# Designing a nanobody against a MarR family regulator

The target is a DNA-binding MarR family transcriptional regulator from Hyphomicrobiales.

Target sequence: MSHPCFCILLRQAARKTSSVYDNALAPLGINVAQFSTLRKIRRAGSISLTELAHLSELDRSTMGRNVKVLQRMGLIEPAVSDDHRETSVTLTAEGRDLVERGGPLWDQAQEEIEAKLGEDGVEQLQSLLRSLD

Starting nanobody, numbered sequentially: EVQLVESGGGVVQPGGSLRLSCAASGSIFSGAVLAWYRQAPGKQRELVALIFPDGGTRSADSVKGRFTISRVNAKDTVYLQMNSLRPEDTALYYCYMNARIGSDYEEYWGQGTLVTVSS

The two are predicted to dock like this:
């Protein structure tokens, strides 16, 4: 009786849960990571790439590439910032509209995960993650 | 291999109309974000219009009311209907697609189709 590497097991759990959100968000043509990034920008109003990378726990170059894709999709645009040496971004009208339309789709994914896990499963997942700190 | 093939460019007089088409291969079209970009000589590439899988659209202010983007998923084709054309609309027009491949999204560009508006 053996079990898989715990790292592999957690990666499988992450893939399974991400698939639920990505499928729910498919009508918008974006994945859960992109939607999360857009929501962070909406909350800030205008945000530097350095701060956005920090909030997203990504390095600056990775965030730069992700932001360029979102710009090409017409969802974000450059913004004036207090730090003239650094690029800031804000949502376009279409980006704000997409985030608004995404809320109900995100809620559907949240409900699906809650149903799959049950009340006890949701609590256990949060407790499990705290134990890994 | 995914390819985007634009067509419908040409020479027209001011006030004229053209319809651009972009056909995609690879059966990844229906879930994609699609757009038209253009690049005039000496200028940066700029967004003209885009359309989301759910049918939402956006157009640049310079073309609102004159250009309409649409998609027909059954044909894997996105269109740009260009009306009331002006000389400043002269540019190379590129098809853009951002589509899901497995668990990732990938960007695709066409080679471009030339639109010339001249008096």
């Amino acid at each position: 009786m053996s079990h898989p590497c715990f790292c592999i097991l957690l990666r499988q759990a992450a893939r399974k849960t991400s698939s639920v959100y990505d499928n729910a968000l498919a009508p918008l043509g974006i994945n859960v990571a992109q939607f999360s990034t857009l929501r962070k920008i909406r909350r800030a109003g205008s945000i530097s790439l350095t701060e956005l990378a920090h909030l997203s726990e990504l390095d600056r170059s990775t965030m730069g590439r992700n932001v360029k894709v979102l710009q090409r999709m017409g969802l974000i645009e450059p913004a004036v910032s207090d730090d003239h040496r650094e690029t800031s971004v804000t949502l376009t009208a279409e980006g704000r509209d997409l985030v608004e339309r995404g809320g109900p789709l995100w809620d559907q994914a949240q409900e699906e995960i809650e149903a799959k896990l049950g009340e006890d499963g949701v609590e256990q997942l949060q407790s499990l993650l705290r134990s890994l700190d | 291999e995914v390819q985007l093939v634009e067509s419908g460019g040409g020479v027209v007089q001011p006030g004229g109309s053209l319809r651009l088409s972009c056909a995609a291969s690879g059966s990844i079209f229906s879930g994609a974000v699609l757009a038209w970009y253009r690049q005039a000589p000496g200028k940066q590439r700029e967004l003209v219009a885009l359309i989301f899988p759910d049918g939402g659209t956006r157009s640049a202010d310079s073309v609102k009311g004159r250009f309409t983007i649409s998609r027909v998923n059954a044909k894997d084709t996105v269109y740009l209907q260009m009306n009331s054309l002006r000389p400043e609309d002269t540019a190379l027009y590129y098809c853009y697609m951002n589509a899901r491949i497995g668990s990732d999204y990938e960007e695709y560009w066409g080679q471009g189709t030339l639109v010339t508006v001249s008096s």

All structures and changes in binding here are computed, not measured.

## N98K

In the nanobody's CDR3, N98 rests against the target's M73. What happens with lysine there? The calculation strongly disfavors it and finds no reliable binding arrangement. A long, charged side chain may be hard to accommodate beside the greasy methionine.

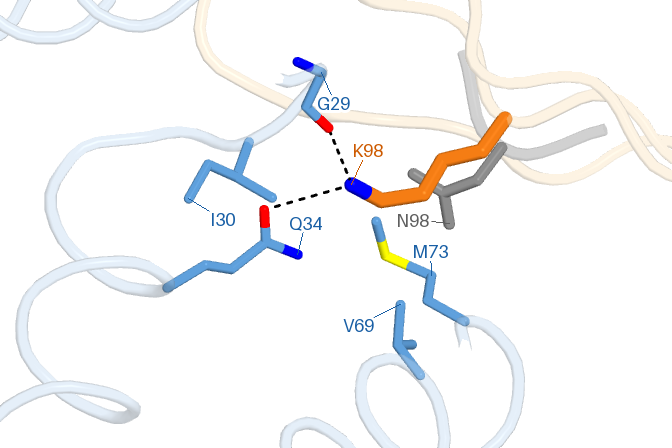
N98K near target G29, I30 and M73, with the old side chain gray, the new one orange and target residues blue. Throughout, dashed lines are the polar contacts of just the one model drawn; the description keeps to bonds found in a majority of the models.

## P53A

CDR2's P53 nestles against target P27, L28 and G29. Can alanine stand in? The candidate ranks far lower, with no dependable model of the complex. Proline probably supplies both a snug surface and a constraint on the loop's shape.

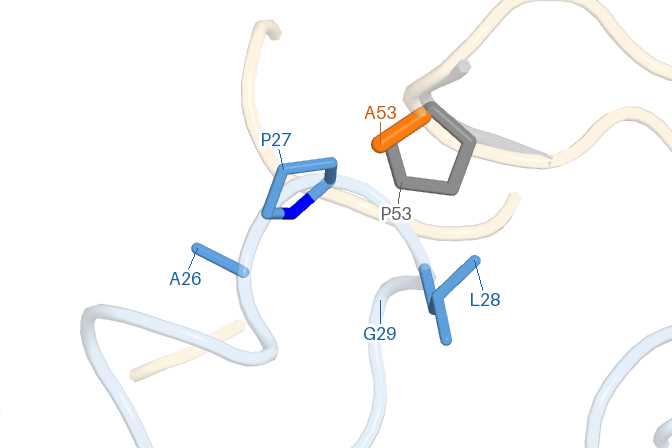
P53A beside target A26, P27, L28 and G29.

## Y96D

Y96, at the base of CDR3, lies against target R72. How does aspartate compare? It is expected to reduce affinity sharply, and its placement is uncertain. Opposite charge alone apparently cannot replace a broad ring alongside the arginine.

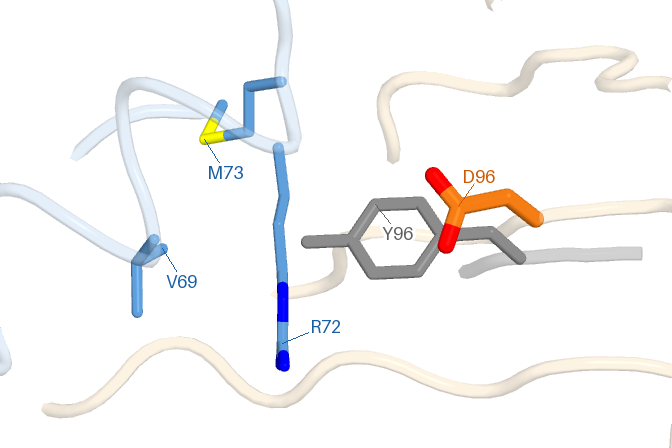
Y96D with target V69, R72 and M73.

## G31N

G31 in CDR1 only grazes target A26 and G29. Does adding an asparagine side chain matter? The ranking is essentially unchanged, so glycine stays. Asparagine skims the same residues, suggesting a peripheral position.

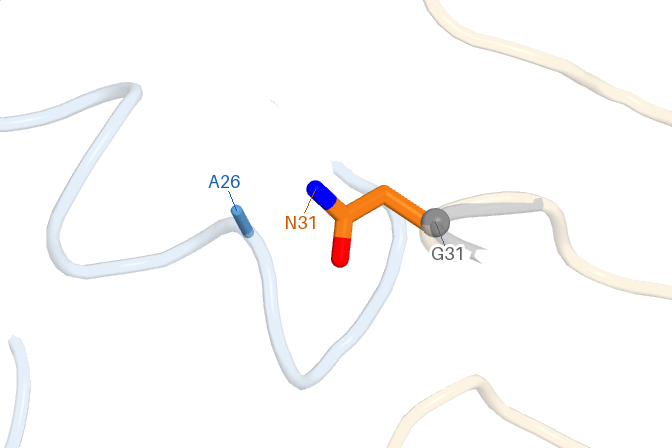
G31N near target A26.

## D54E

CDR2's D54 touches target P27, shares a backbone hydrogen bond with it and forms a salt bridge with target R101. What does the longer glutamate do? It is expected to hurt, and the complex cannot be modelled with assurance. Since the charge is preserved, reach probably matters.

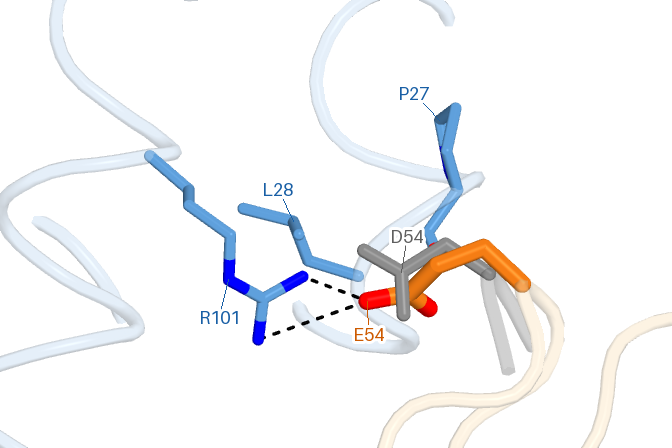
D54E with target P27, L28 and R101.

## G56H

G56, also in CDR2, has no lasting contact with the target. What if it becomes histidine? The calculation favors the mutation, and this candidate becomes the current lead. H56 hydrogen-bonds to target D97 and leans on target R101, while the nanobody's R100 gains a hydrogen bond to the backbone of target D22. The ring likely reaches helix surface that glycine leaves unused.

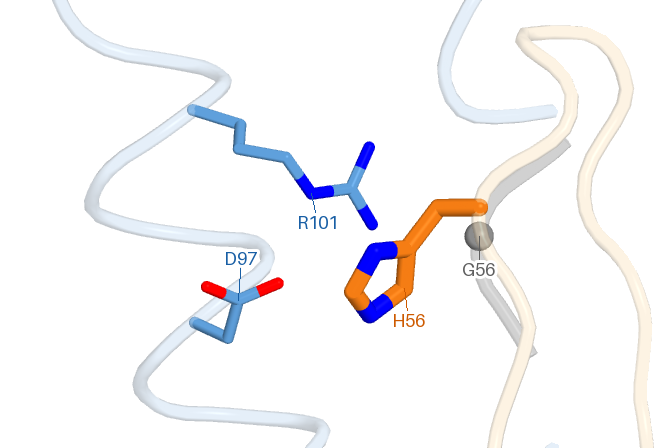
G56H beside target D97 and R101.

## F52Y

CDR2's F52 sits against target L75 and L98. Does tyrosine's extra hydroxyl make a difference? The candidate ranks level with the current lead and is not kept. Y52 hydrogen-bonds to the target's M73 backbone and touches L75 and E94, and nanobody R58 meets target T92. However, the nanobody's D54 loses its hold on target P27, and its R100 loses the bond to target D22. Gains and losses may cancel.

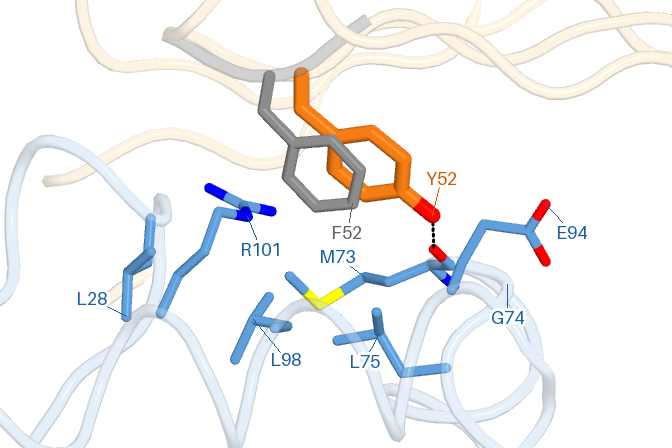
F52Y among target M73, L75, E94 and L98.

## E107M

E107 in CDR3 touches target V69 and forms a salt bridge with target R72. How does uncharged methionine fare? Predicted affinity falls steeply, and no trustworthy pose emerges. Methionine has similar length but cannot pair with arginine, which points to the charge as important.

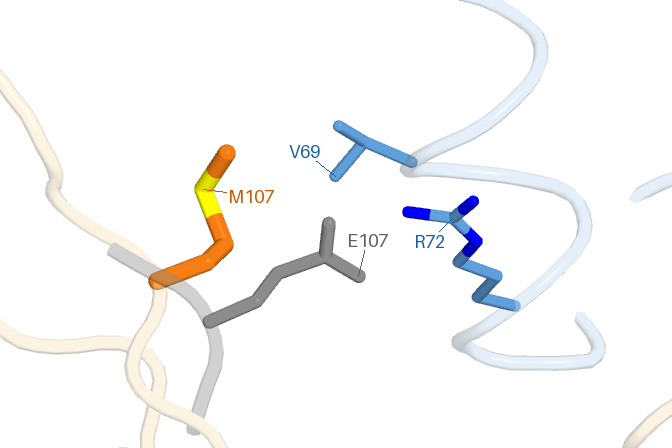
E107M with target V69 and R72.

## D54V

What about valine at nanobody D54, the partner of target P27 and R101? This ranks far below the current lead, leaving the docking unresolved. Valine removes the charge and adds a branch near the backbone. Together with the milder setback from glutamate, this suggests that both charge and shape count.

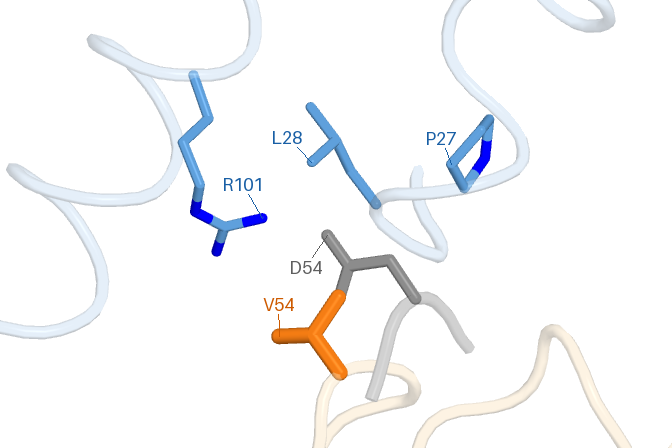
D54V beside target P27, L28 and R101.

## Y105D

CDR3's Y105 covers the target's G29, I30 and N31 loop and hydrogen-bonds to the I30 backbone. What follows from swapping it for aspartate? The calculation has no real preference, and tyrosine remains. D105 hydrogen-bonds to target Q34 while nanobody R100 settles against target G29, perhaps compensating for the missing ring.

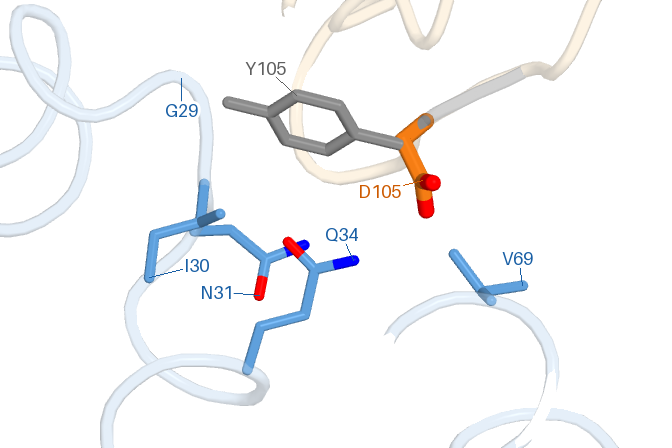
Y105D with target G29, I30, N31 and Q34.

## Y96Q

Can neutral glutamine take over the contact between nanobody Y96 and target R72? The mutation is expected to hurt badly and yields no convincing complex. With both an acid and an amide faring poorly, the aromatic face is probably what matters.

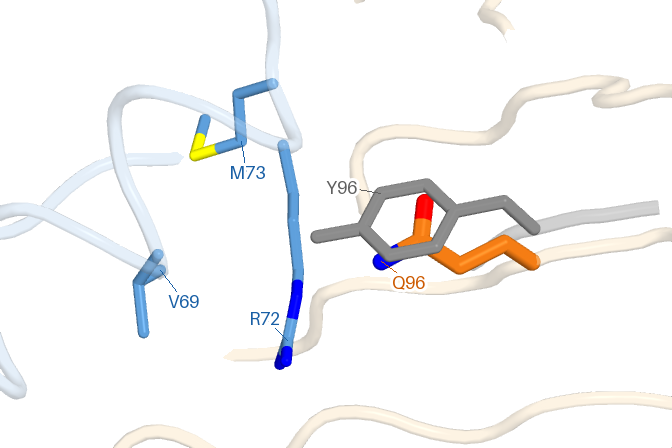
Y96Q near target V69, R72 and M73.

## F52P

Nanobody F52 still contacts target L75 and L98. What does proline do in its place? It is disfavored by the calculation. P52 merely brushes target P27 and L28, and the nanobody's P53 and N98 lose contact with target L28 and M73, respectively. Proline likely leaves the leucine patch uncovered and may distort CDR2.

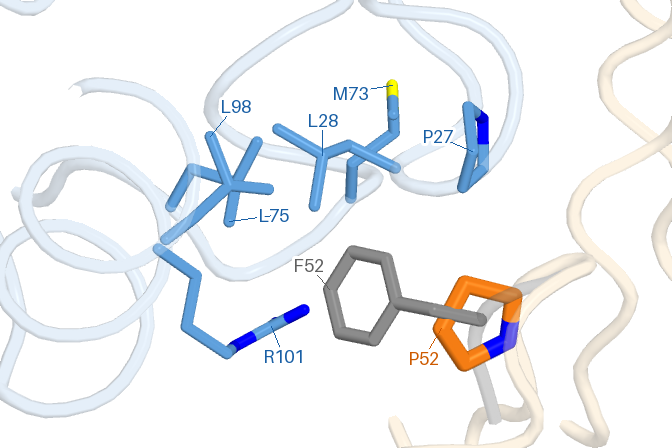
F52P with target P27, L28, L75 and L98.

## R58H

In the current lead, CDR2's R58 lies against target E94 and forms a salt bridge with it. How does histidine compare? It is expected to enhance affinity, so R58H joins G56H in the current lead. H58 keeps touching E94 and replaces the salt bridge with a hydrogen bond. A compact ring may be cheaper to hold in place than flexible arginine, though the contacts alone do not explain the gain.

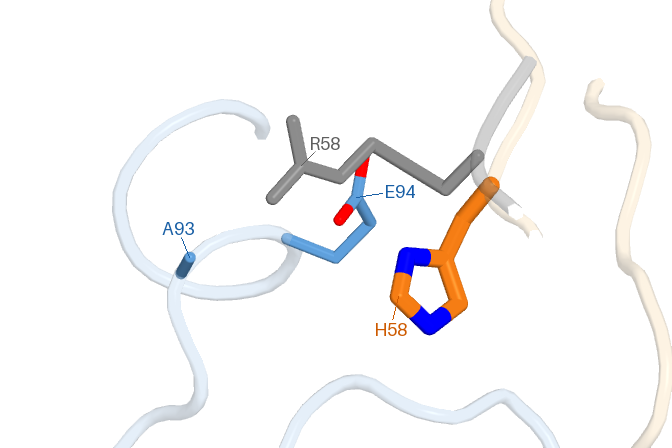
R58H beside target A93 and E94.

## S103I

S103 in CDR3 makes only glancing contact with target D22 and N31. What does the bulkier isoleucine bring? The candidate ranks lower. Its contacts are just as faint, so they offer no explanation, although an exposed hydrophobic group in polar surroundings may be costly.

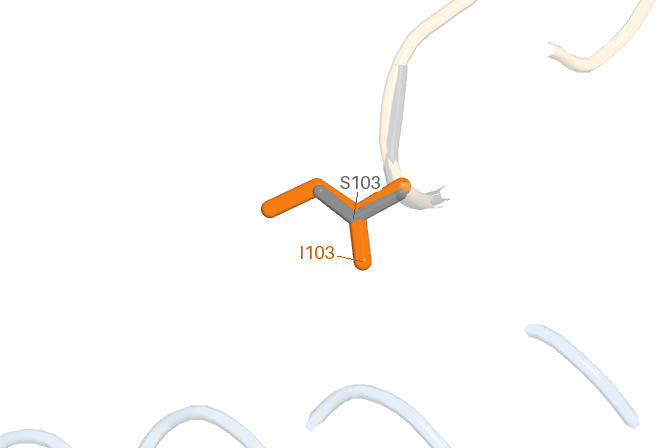
S103I, with no target residue close enough to be drawn.

## F52M

Can flexible methionine replace nanobody F52 against target L75 and L98? The mutation is expected to reduce affinity. M52 keeps L98 but loses L75. Of the replacements tried, only tyrosine holds level, suggesting that an aromatic ring suits this patch better than hydrophobicity alone.

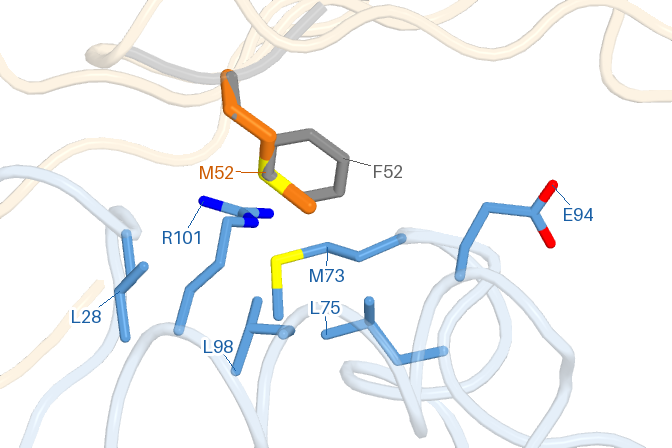
F52M among target M73, L75 and L98.

## V33S

CDR1's V33 presses against target G29 and M73. What happens with the smaller, polar serine? The calculation favors it, and the current lead takes on V33S. S33 only lightly meets target L28, G29 and M73, and nanobody N98 loses its contact with M73. Reduced contact does not explain the gain; relief of crowding is one possibility.

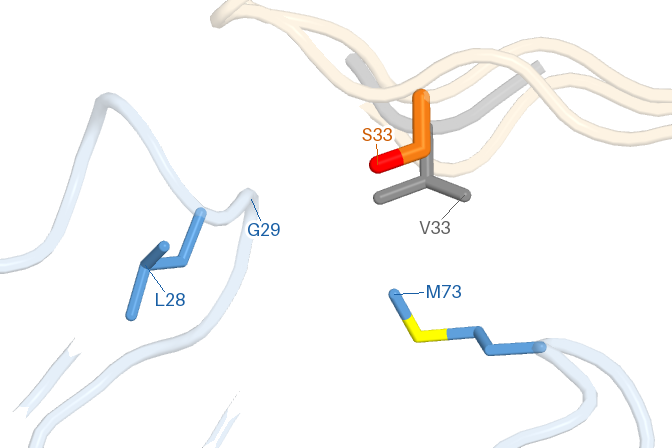
V33S near target L28, G29 and M73.

## L50E

L50 in CDR2 lies against target M73. How is glutamate received there? It ranks much lower, with no credible bound arrangement, and leucine stays. The likely cost is burying a charge against a nonpolar side chain.

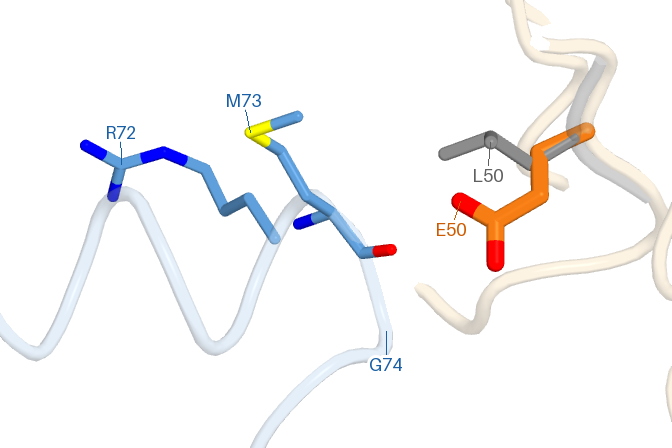
L50E laid onto the earlier design's pose, near target R72, M73 and G74.

## What this target wants

The best design is V33S + G56H + R58H. It ranks far higher than the start, and its interface is predicted with confidence.

Final sequence: EVQLVESGGGVVQPGGSLRLSCAASGSIFSGASLAWYRQAPGKQRELVALIFPDGHTHSADSVKGRFTISRVNAKDTVYLQMNSLRPEDTALYYCYMNARIGSDYEEYWGQGTLVTVSS

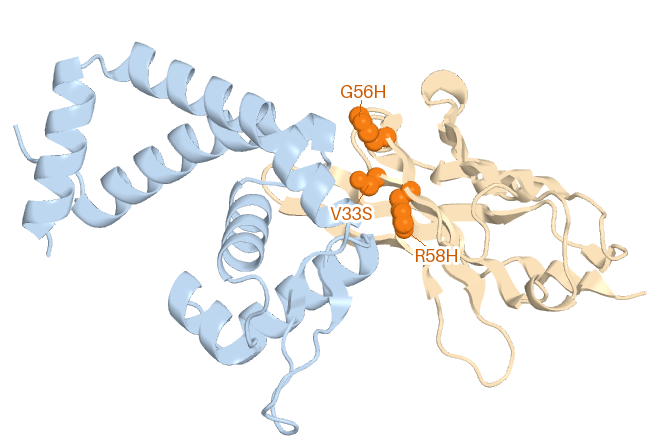
The final complex, with the target pale blue, the nanobody pale orange and the mutated side chains as orange spheres.

In CDR2, the predictions favor nonpolar L50 against target M73, an aromatic ring at 52 over target L75 and L98, and P53 against target P27 through G29. Next comes the short, acidic D54, paired with target R101. Histidines are favored at nanobody positions 56 and 58. In the final model they rest against target R101 and E94 without their earlier hydrogen bonds, so fit may matter more than those bonds.

Around target R72, the predictions favor the nanobody's acidic E107 and aromatic Y96, although Y96 is not a clear contact in the final model. Framework Y37, never varied, hydrogen-bonds to the R72 backbone. CDR3's R100, S103 and Y105 complete the interface along target D22, N23 and G29 through N31.

Serine is preferred to valine at nanobody position 33, while 31 tolerates asparagine and 105 tolerates aspartate. The predictions argue against new charges near target M73, lengthening or neutralizing the nanobody's D54, removing its charge at 107, giving up its rings at 52, 53 or 96, and placing greasy bulk at 103.